# A minibinder for a tyrosine-edged site on a sporulation protein A homolog

A tyrosine sat just past the end of a helix, with lysines following it and arginines and greasy side chains nearby. That was our site, on a bacterial Stage 0 sporulation protein A homolog.

The target: MEKKVLRILAIDDEEGVLTLLKFRLGKFGHEVITSNNGIDGIRKARMFEPDLILLDLVMPGMSGFRVCELLKSYKKTKDIPIFIFTALDRLEDVERAFEKGADDYIVKPFEVVTINNTIENKFSMFIEKAEYKADFQERRRETSEE

The starting 68-residue minibinder: MSKFLKLFGLEGDKIFEQAVALVEDWYEDYKNGDIEKEDVEWLANILVEAYNTEELKEFAKKLLKYIN

Predicted starting complex, target first:
């Protein structure tokens, strides 16, 4: 199975989560950049142009909802996929996050052994969806010209 | 020290400095035509709402005067 090496920005106020993600995803070759607050996270998203943002919704100060909204409104970061982390008992917050532009979610706590595969699979699904949309629009334009 | 911190004669903790730096990033994008003035104002208001500190409120007030 061919796997793309990703540049991943993880935004979460829980340092233990950041450390675990950096270690585990780094073991599979990914470049993991961490941020423990929303302000720093938005700046790093602009500066590093990651392939993927992992974003916790519940943070002190600027919430993950606001971070998601700002990133998706900002020309330089709006196209970066955002996968939110949320607890199982907060799944209604996922709907709100999708309304702000989030692209997928991951339930906490996550299993260390499987988290890399979960992220890679969700990223692959995101890319396939984006490619399908582009291809569909191209076919419609070609059909209209006929 | 950031451009706006020097210009406005303001100082604060690390979070305040990070907030000002973020606004400066967006201000430069506004100057380059990549975003609108209202986007910079929106960001400043979100930061004040999120952190609700006197130094951020003062920064936002001076910023709004400066860009208008």
């Amino acid at each position: 199975m061919e796997k793309k090496v990703l540049r991943i920005l993880a935004i979460d106020d829980e340092e233990g989560v950041l450390t675990l993600l950096k270690f585990r995803l780094g073991k599979f070759g990914h470049e993991v950049i961490t941020s423990n607050n929303g302000i720093d996270g938005i700046r790093k998203a602009r500066m590093f142009e990651p392939d993927l943002i992992l974003l916790d919704l519940v943070m002190p100060g600027m919430s993950g909802f606001r971070v998601c909204e700002l990133l998706k409104s900002y020309k330089k970061t709006k196209d970066i996929p955002i996968f939110i982390f949320t607890a199982l008992d907060r799944l209604e917050d996922v709907e709100r996050a999708f309304e702000k532009g989030a692209d997928d979610y991951i339930v906490k706590p996550f299993e260390v052994v499987t988290i890399n595969n979960t992220i890679e699979n969700k990223f692959s699904m995101f890319i396939e969806k984006a490619e399908y949309k582009a291809d569909f629009q191209e076919r419609r334009r070609e059909t209209s010209e006929e | 020290m950031s451009k706006f911190l020097k210009l406005f004669g303001l100082e604060g903790d690390k979070i305040f400095e990070q907030a000002v730096a973020l606004v400066e990033d967006w201000y430069e994008d506004y100057k380059n035509g990549d975003i609108e003035k209202e986007d910079v104002e929106w960001l400043a208001n979100i930061l004040v709402e999120a952190y609700n500190t006197e130094e951020l409120k003062e920064f936002a007030k001076k910023l709004l005067k400066y860009i208008n």

Every structure and binding outcome here was estimated by computation, and none was measured. Each candidate was compared with the parent, the best design up to then. Residues belong to the binder unless I call them the target's.

At the start, the binder's second helix laid Leu22 against target Ile39, Ile42 and Arg43, while Asp25 and Asp29 paired with target Arg43 and Arg46 respectively. Its third helix covered target Met62, Arg66 and Leu70.

## Ile15 to Ala, Ala21 to Glu, Asp29 to Val, Asp34 to Arg

The predicted effect of these replacements on binding was strongly negative. No reliable complex emerged. Asp29 had formed a salt bridge with target Arg46 and a hydrogen bond with target Tyr74, neither possible for valine. Arg34 put positive charge where an acid had paired with target Lys76. I suspect those losses, though the replacements were not separated.

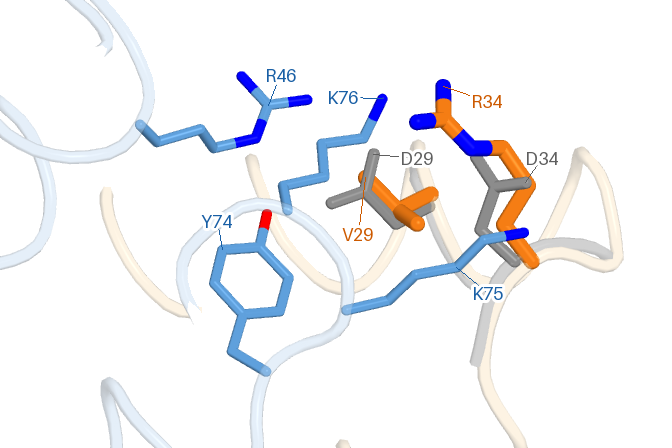
Asp29 to Val and Asp34 to Arg, overlaid on the parent's pose near target Arg46, Tyr74 and Lys76, with old side chains gray, new ones orange and target residues blue. Here and below, any dashes link polar atoms that lie close in one sampled model; some don't hold up in repeat predictions, and the text doesn't count them.

## Ile15 to Met, Gln18 to Leu, Asp39 to Glu, Leu63 to Phe

As I read it, this set was a gain for predicted binding, and it became the parent. Gln18 had only grazed the target, whereas Leu18 packed against target Ile39 and Asp40. Met15 settled onto target Asn37, Glu39 brushed target Ser73 and Tyr74, and Phe63 made no lasting contact. Extra hydrophobic burial along the second helix plausibly helped.

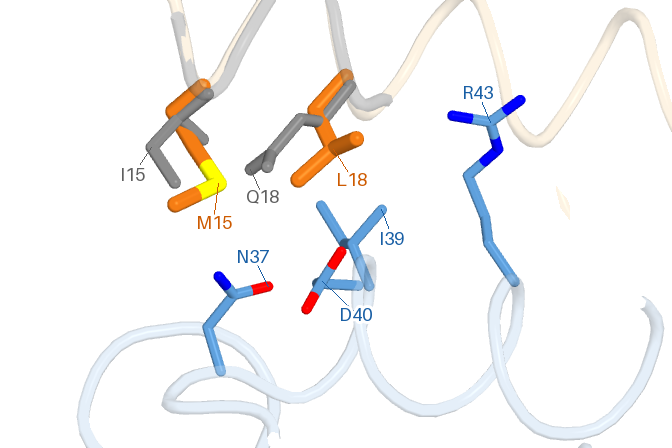
Gln18 to Leu and Ile15 to Met beside target Asn37, Ile39, Asp40 and Arg43.

## Met15 to Ala, Leu22 to Glu, Ala50 to Gly

This candidate's modelled engagement with the target faded sharply. Its placement became uncertain. Leu22 had nestled against target Ile39 and Ile42, where a carboxylate would be costly to bury. The other replacements trimmed side chains that had rested on target Asn37 and Met62, so any of them could have contributed.

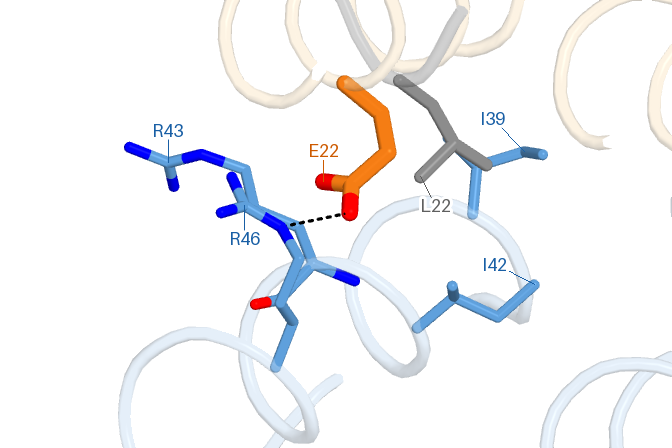
Leu22 to Glu among target Ile39, Ile42, Arg43 and Arg46.

## Ala21 to Trp, Trp26 to Tyr

This variant was predicted to associate less readily than the parent. Trp21 still lay on target Arg43, but Tyr26 packed against target Arg46, abandoning the tryptophan's contacts with target Leu70 and Tyr74. Asp25 also lost its salt bridge to target Arg43. A new one between Asp34 and target Lys75 apparently did not compensate.

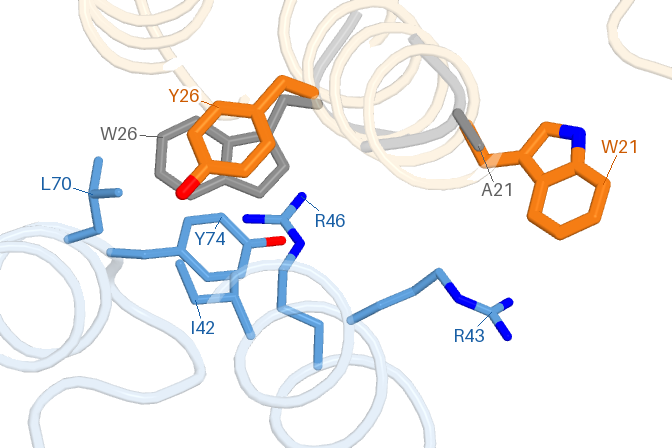
Trp26 to Tyr and Ala21 to Trp with target Arg43, Arg46, Leu70 and Tyr74.

## Leu22 to Ser, Asp29 to Leu, Ile35 to Leu, Ile46 to Tyr

The computed call here was far worse. Without a dependable pose, I can only reason from the parent. Serine would withdraw hydrophobic bulk from target Ile39 and Ile42, Leu29 could not pair with target Arg46 or Lys76, and Tyr46 might crowd target Arg66 and Leu70.

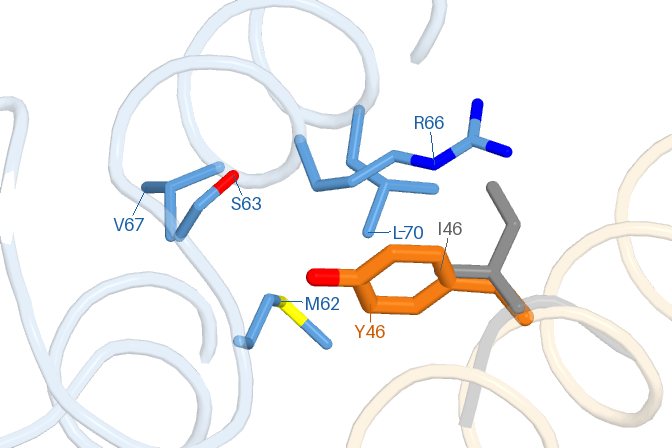
Ile46 to Tyr, overlaid on the parent's pose near target Met62, Arg66 and Leu70.

## Met15 to Lys, Asp29 to Ala, Glu39 to Lys, Ile46 to Thr

Together these had a strongly negative effect on predicted binding. The binder found no convincing position. Removing acids and adding lysines probably suited this positively charged site poorly, and threonine offered less nonpolar surface to target Leu70 than Ile46 had.

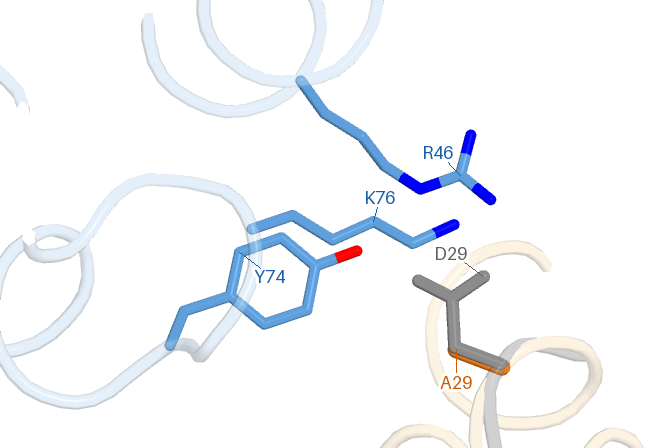
Asp29 to Ala, overlaid on the parent's pose near target Arg46, Tyr74 and Lys76.

## Ile35 to Val, Tyr51 to Asn

To my eye, this pair was a non-event for predicted binding, and the parent stayed. Val35 kept the contact with target Tyr74. Asn51 let go of target Ile39, Gly61 and Met62, while Trp26 shifted from target Leu70 to target Ile42. The ring at position 51 seemed dispensable in this setting.

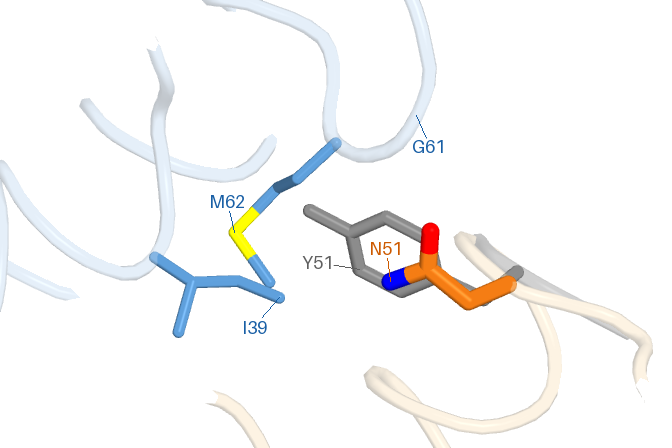
Tyr51 to Asn near target Ile39, Gly61 and Met62.

## Leu18 to Lys, Trp42 to Ile, Leu47 to Val

Predicted engagement fell steeply in this candidate. No trustworthy pose remained. Lys18 might have reached target Asp40, but it also brought charge to target Ile39. The other replacements shrank side chains that had covered target Leu70 and Met62, so the cause remained unresolved.

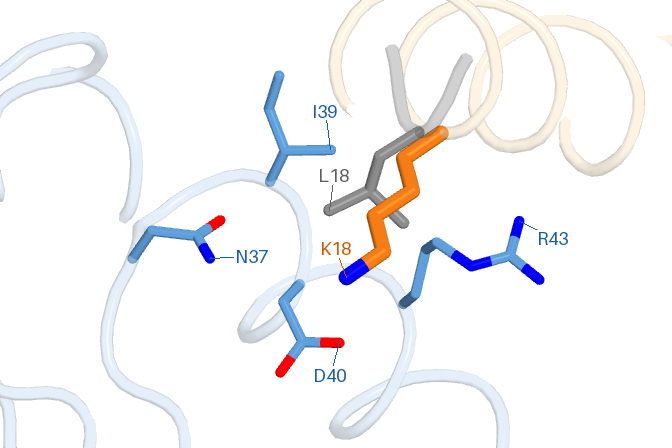
Leu18 to Lys beside target Asn37, Ile39, Asp40 and Arg43.

## Leu18 to Ile, Asp25 to Asn

This variant was expected to associate far less readily than the parent. The changes looked conservative, yet the complex could not be modelled with confidence. Asparagine lacks the charge that had paired Asp25 with target Arg43. Isoleucine branches nearer the backbone than leucine and may have fitted target Ile39 differently.

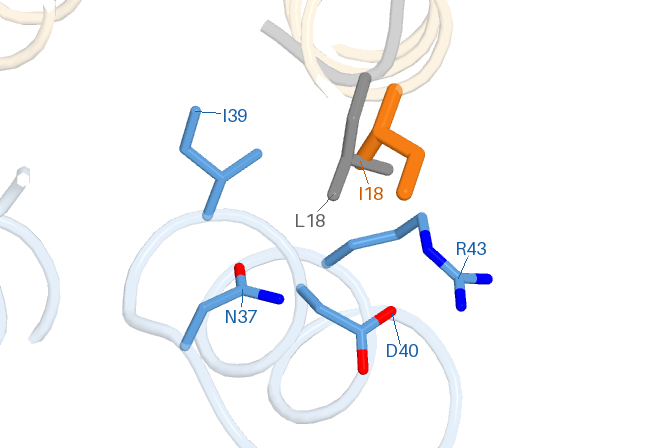
Leu18 to Ile beside target Ile39, Asp40 and Arg43.

## Lys3 to Phe, Trp42 to Lys

The computed call was better, and both replacements were carried forward. Trp42 had packed against target Glu69, Leu70 and Ser73, whereas Lys42 merely skimmed that serine. Phe3 stayed out of the interface.

Some third-helix packing disappeared, but Glu28 gained a salt bridge to target Arg46, Asp34 a backbone hydrogen bond to target Lys75, and Ile35 a contact with the same lysine. Perhaps shedding the bulky ring let the binder settle toward that loop.

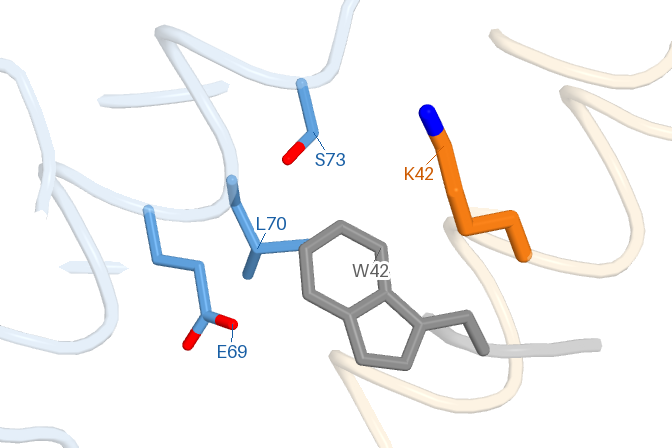
Trp42 to Lys facing target Glu69, Leu70 and Ser73.

## Asp34 to Glu, Leu47 to His, Asn52 to Pro, Glu54 to Pro

The predicted effect on binding was positive, giving us a new parent. Glu34 preserved the backbone hydrogen bond to target Lys75 and the salt bridge to target Lys76. His47 packed against target Ile39, which Leu47 had by then only grazed, although Met15 lost its packing there. The prolines made no stable target contacts and may have stiffened the turn into the last helix.

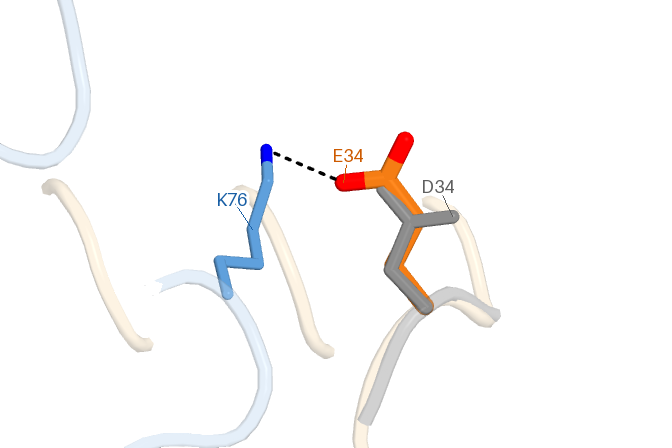
Asp34 to Glu beside target Lys76.

## Leu18 to Tyr, Ala21 to Asp, Lys42 to His, Ile46 to His

I read this set as a heavy loss for predicted binding. It yielded no credible complex. Histidine put a polar ring where Ile46 had packed against target Glu69 and Leu70, and tyrosine may have been too large for Leu18's place. Any attraction between Asp21 and target Arg43 was evidently insufficient.

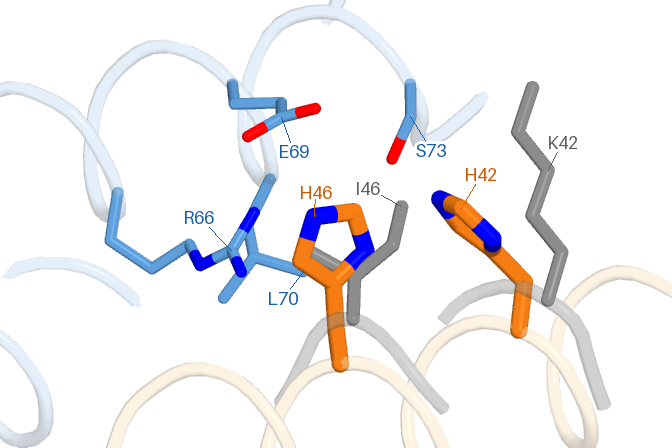
Ile46 to His and Lys42 to His near target Arg66, Glu69, Leu70 and Ser73.

## Glu17 to Gln, Lys31 to Ile, Ala44 to Val

Modelled engagement strengthened, and this candidate became the parent. None of these positions held a lasting contact with the target before or after, so the contacts did not explain the gain.

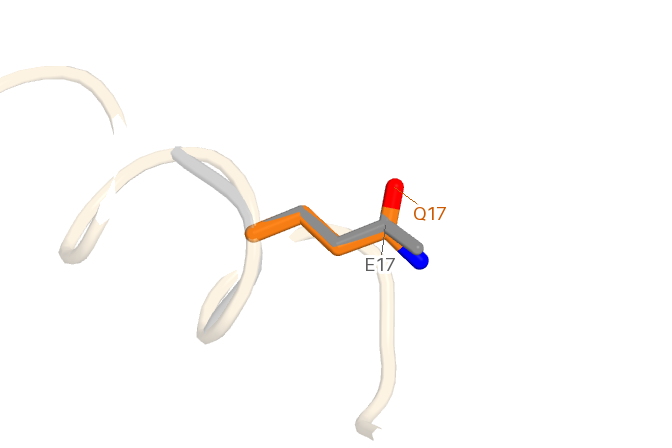
Glu17 to Gln, with no target residue close enough to be drawn.

## Leu18 to Val, Glu49 to His, Ala50 to Pro

This variant was predicted to associate much less readily. Its pose was unresolved. Valine shortened the reach toward target Ile39, and histidine removed the acid paired with target Arg66. Proline, lacking a backbone amide hydrogen, may have distorted the helix where Ala50 had met target Met62 and Arg66.

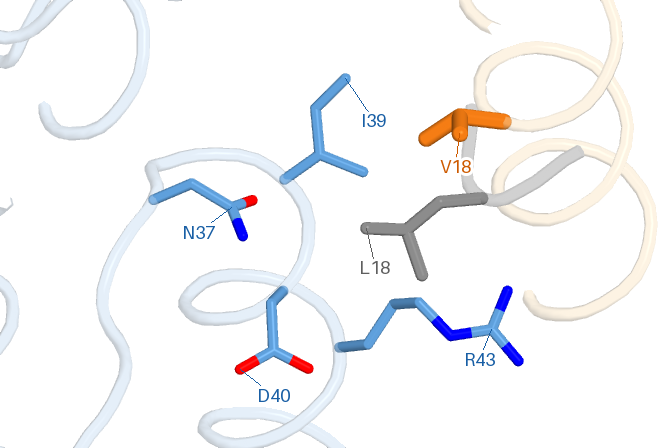
Leu18 to Val beside target Asn37, Ile39 and Asp40.

## Ala21 to Phe, Asp29 to Glu, Ile35 to Met, Tyr51 to Phe

The computed call was much worse. No reliable arrangement appeared. Glu29 kept its charge, but extra length might have spoiled the fit to target Arg46, Tyr74 and Lys76. Crowding by Phe21 at target Arg43, or altered packing by Met35 at target Lys75, was also possible.

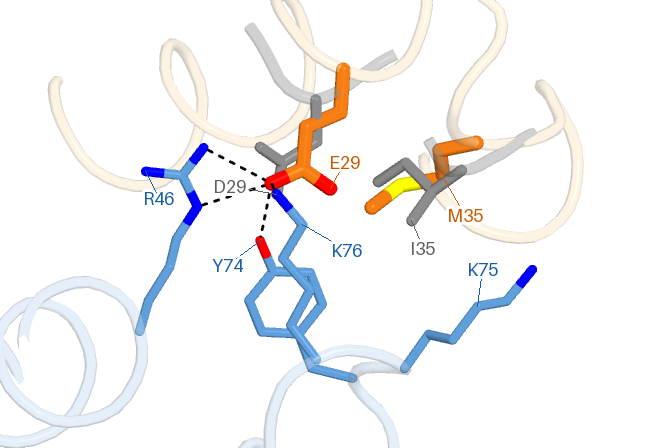
Asp29 to Glu and Ile35 to Met near target Arg46, Tyr74, Lys75 and Lys76.

## Leu22 to Ile, Glu49 to Asp, Ala50 to Gly

The effect on predicted binding was sharply negative. This time a pose survived, with Ile22 keeping leucine's partners. The shorter Asp49 lost the salt bridge to target Arg66, and Gly50 only brushed target Met62 and Arg66. Asp25 and Glu28 also lost their pairing with target Arg46. New packing on target Ile39 and Leu70 seemingly could not offset this.

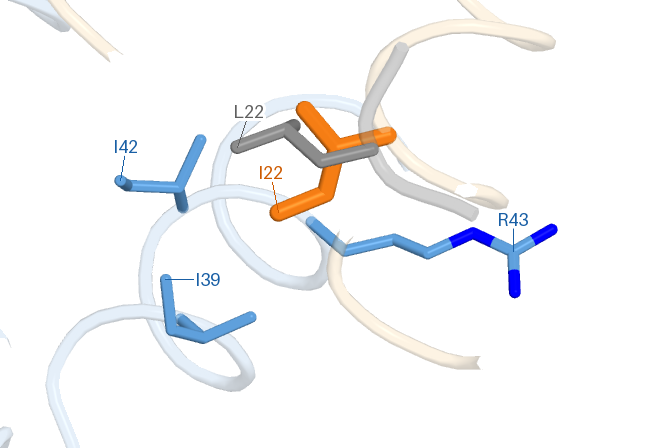
Leu22 to Ile against target Ile39, Ile42 and Arg43.

## Met15 to Leu, Leu18 to Gln, Pro54 to Glu

I counted this as a large loss for predicted binding. Restoring Gln18 turned firm packing on target Ile39 and Asp40 into glancing contact. Leu15 lost methionine's faint touch on the target, and position 54 stayed uninvolved. This strengthened the case for Leu18 without isolating it.

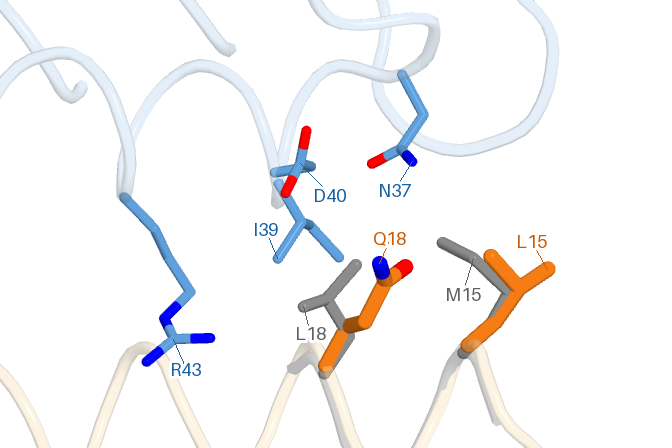
Leu18 to Gln and Met15 to Leu near target Asn37, Ile39, Asp40 and Arg43.

## Asp29 to Glu, Tyr51 to Ser

Here, modelled engagement dropped drastically. The binder had no well-defined pose. Serine gave up the ring lying on target Ile39 and Gly61, but asparagine had been tolerated there in an earlier parent. My suspicion therefore fell on Glu29 overreaching target Arg46, Tyr74 and Lys76.

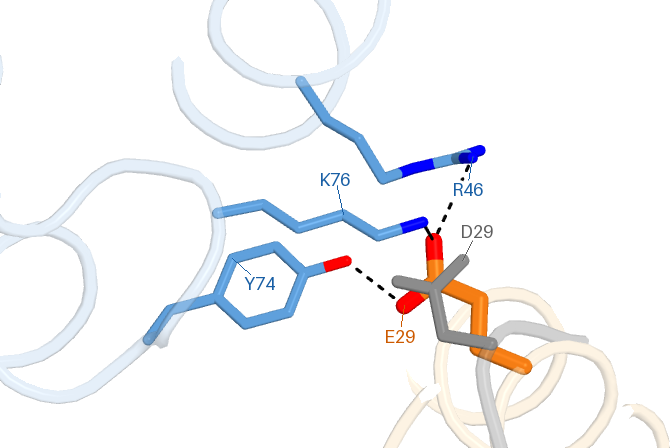
Asp29 to Glu near target Arg46, Tyr74 and Lys76.

## What the target wanted

The best design overall was the candidate that added Gln17, Ile31 and Val44. It had a confidently modelled interface and was predicted to bind far better than the start.

Its sequence: MSFFLKLFGLEGDKMFQLAVALVEDWYEDYINGEIEKEEVEKLVNIHVEAYPTPELKEFAKKFLKYIN

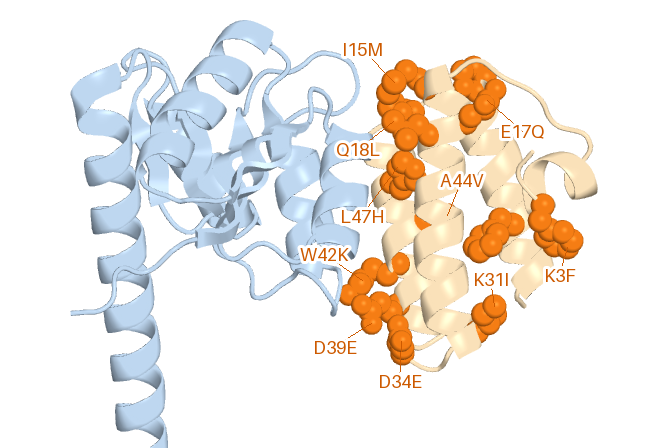
The final complex, with the target pale blue, the binder pale orange and side chains that differ from the start as orange spheres.

The predictions favored acids facing the target's basic residues: Asp25, Glu28 and Asp29 at target Arg46, Asp25 also at target Arg43, Asp29 and Glu34 at target Lys76, and Glu49 at target Arg66. Every candidate replacing Asp29 fared far worse, even with glutamate, though always alongside other changes.

They also favored hydrophobic packing: Leu18 and Leu22 on target Ile39, Trp26 on target Leu70 and Tyr74, Ile46 on target Leu70, and compact alanines at positions 21 and 50. Position 42 did not need a ring, and in the final model Lys42 and Glu39 hydrogen-bonded to the backbone of target Ser73 and Lys75 respectively.

On these predictions, the things to avoid were neutralizing or reversing the interface acids, shortening Glu49, putting polar side chains at positions 18, 22 or 46, and placing glycine or proline at position 50.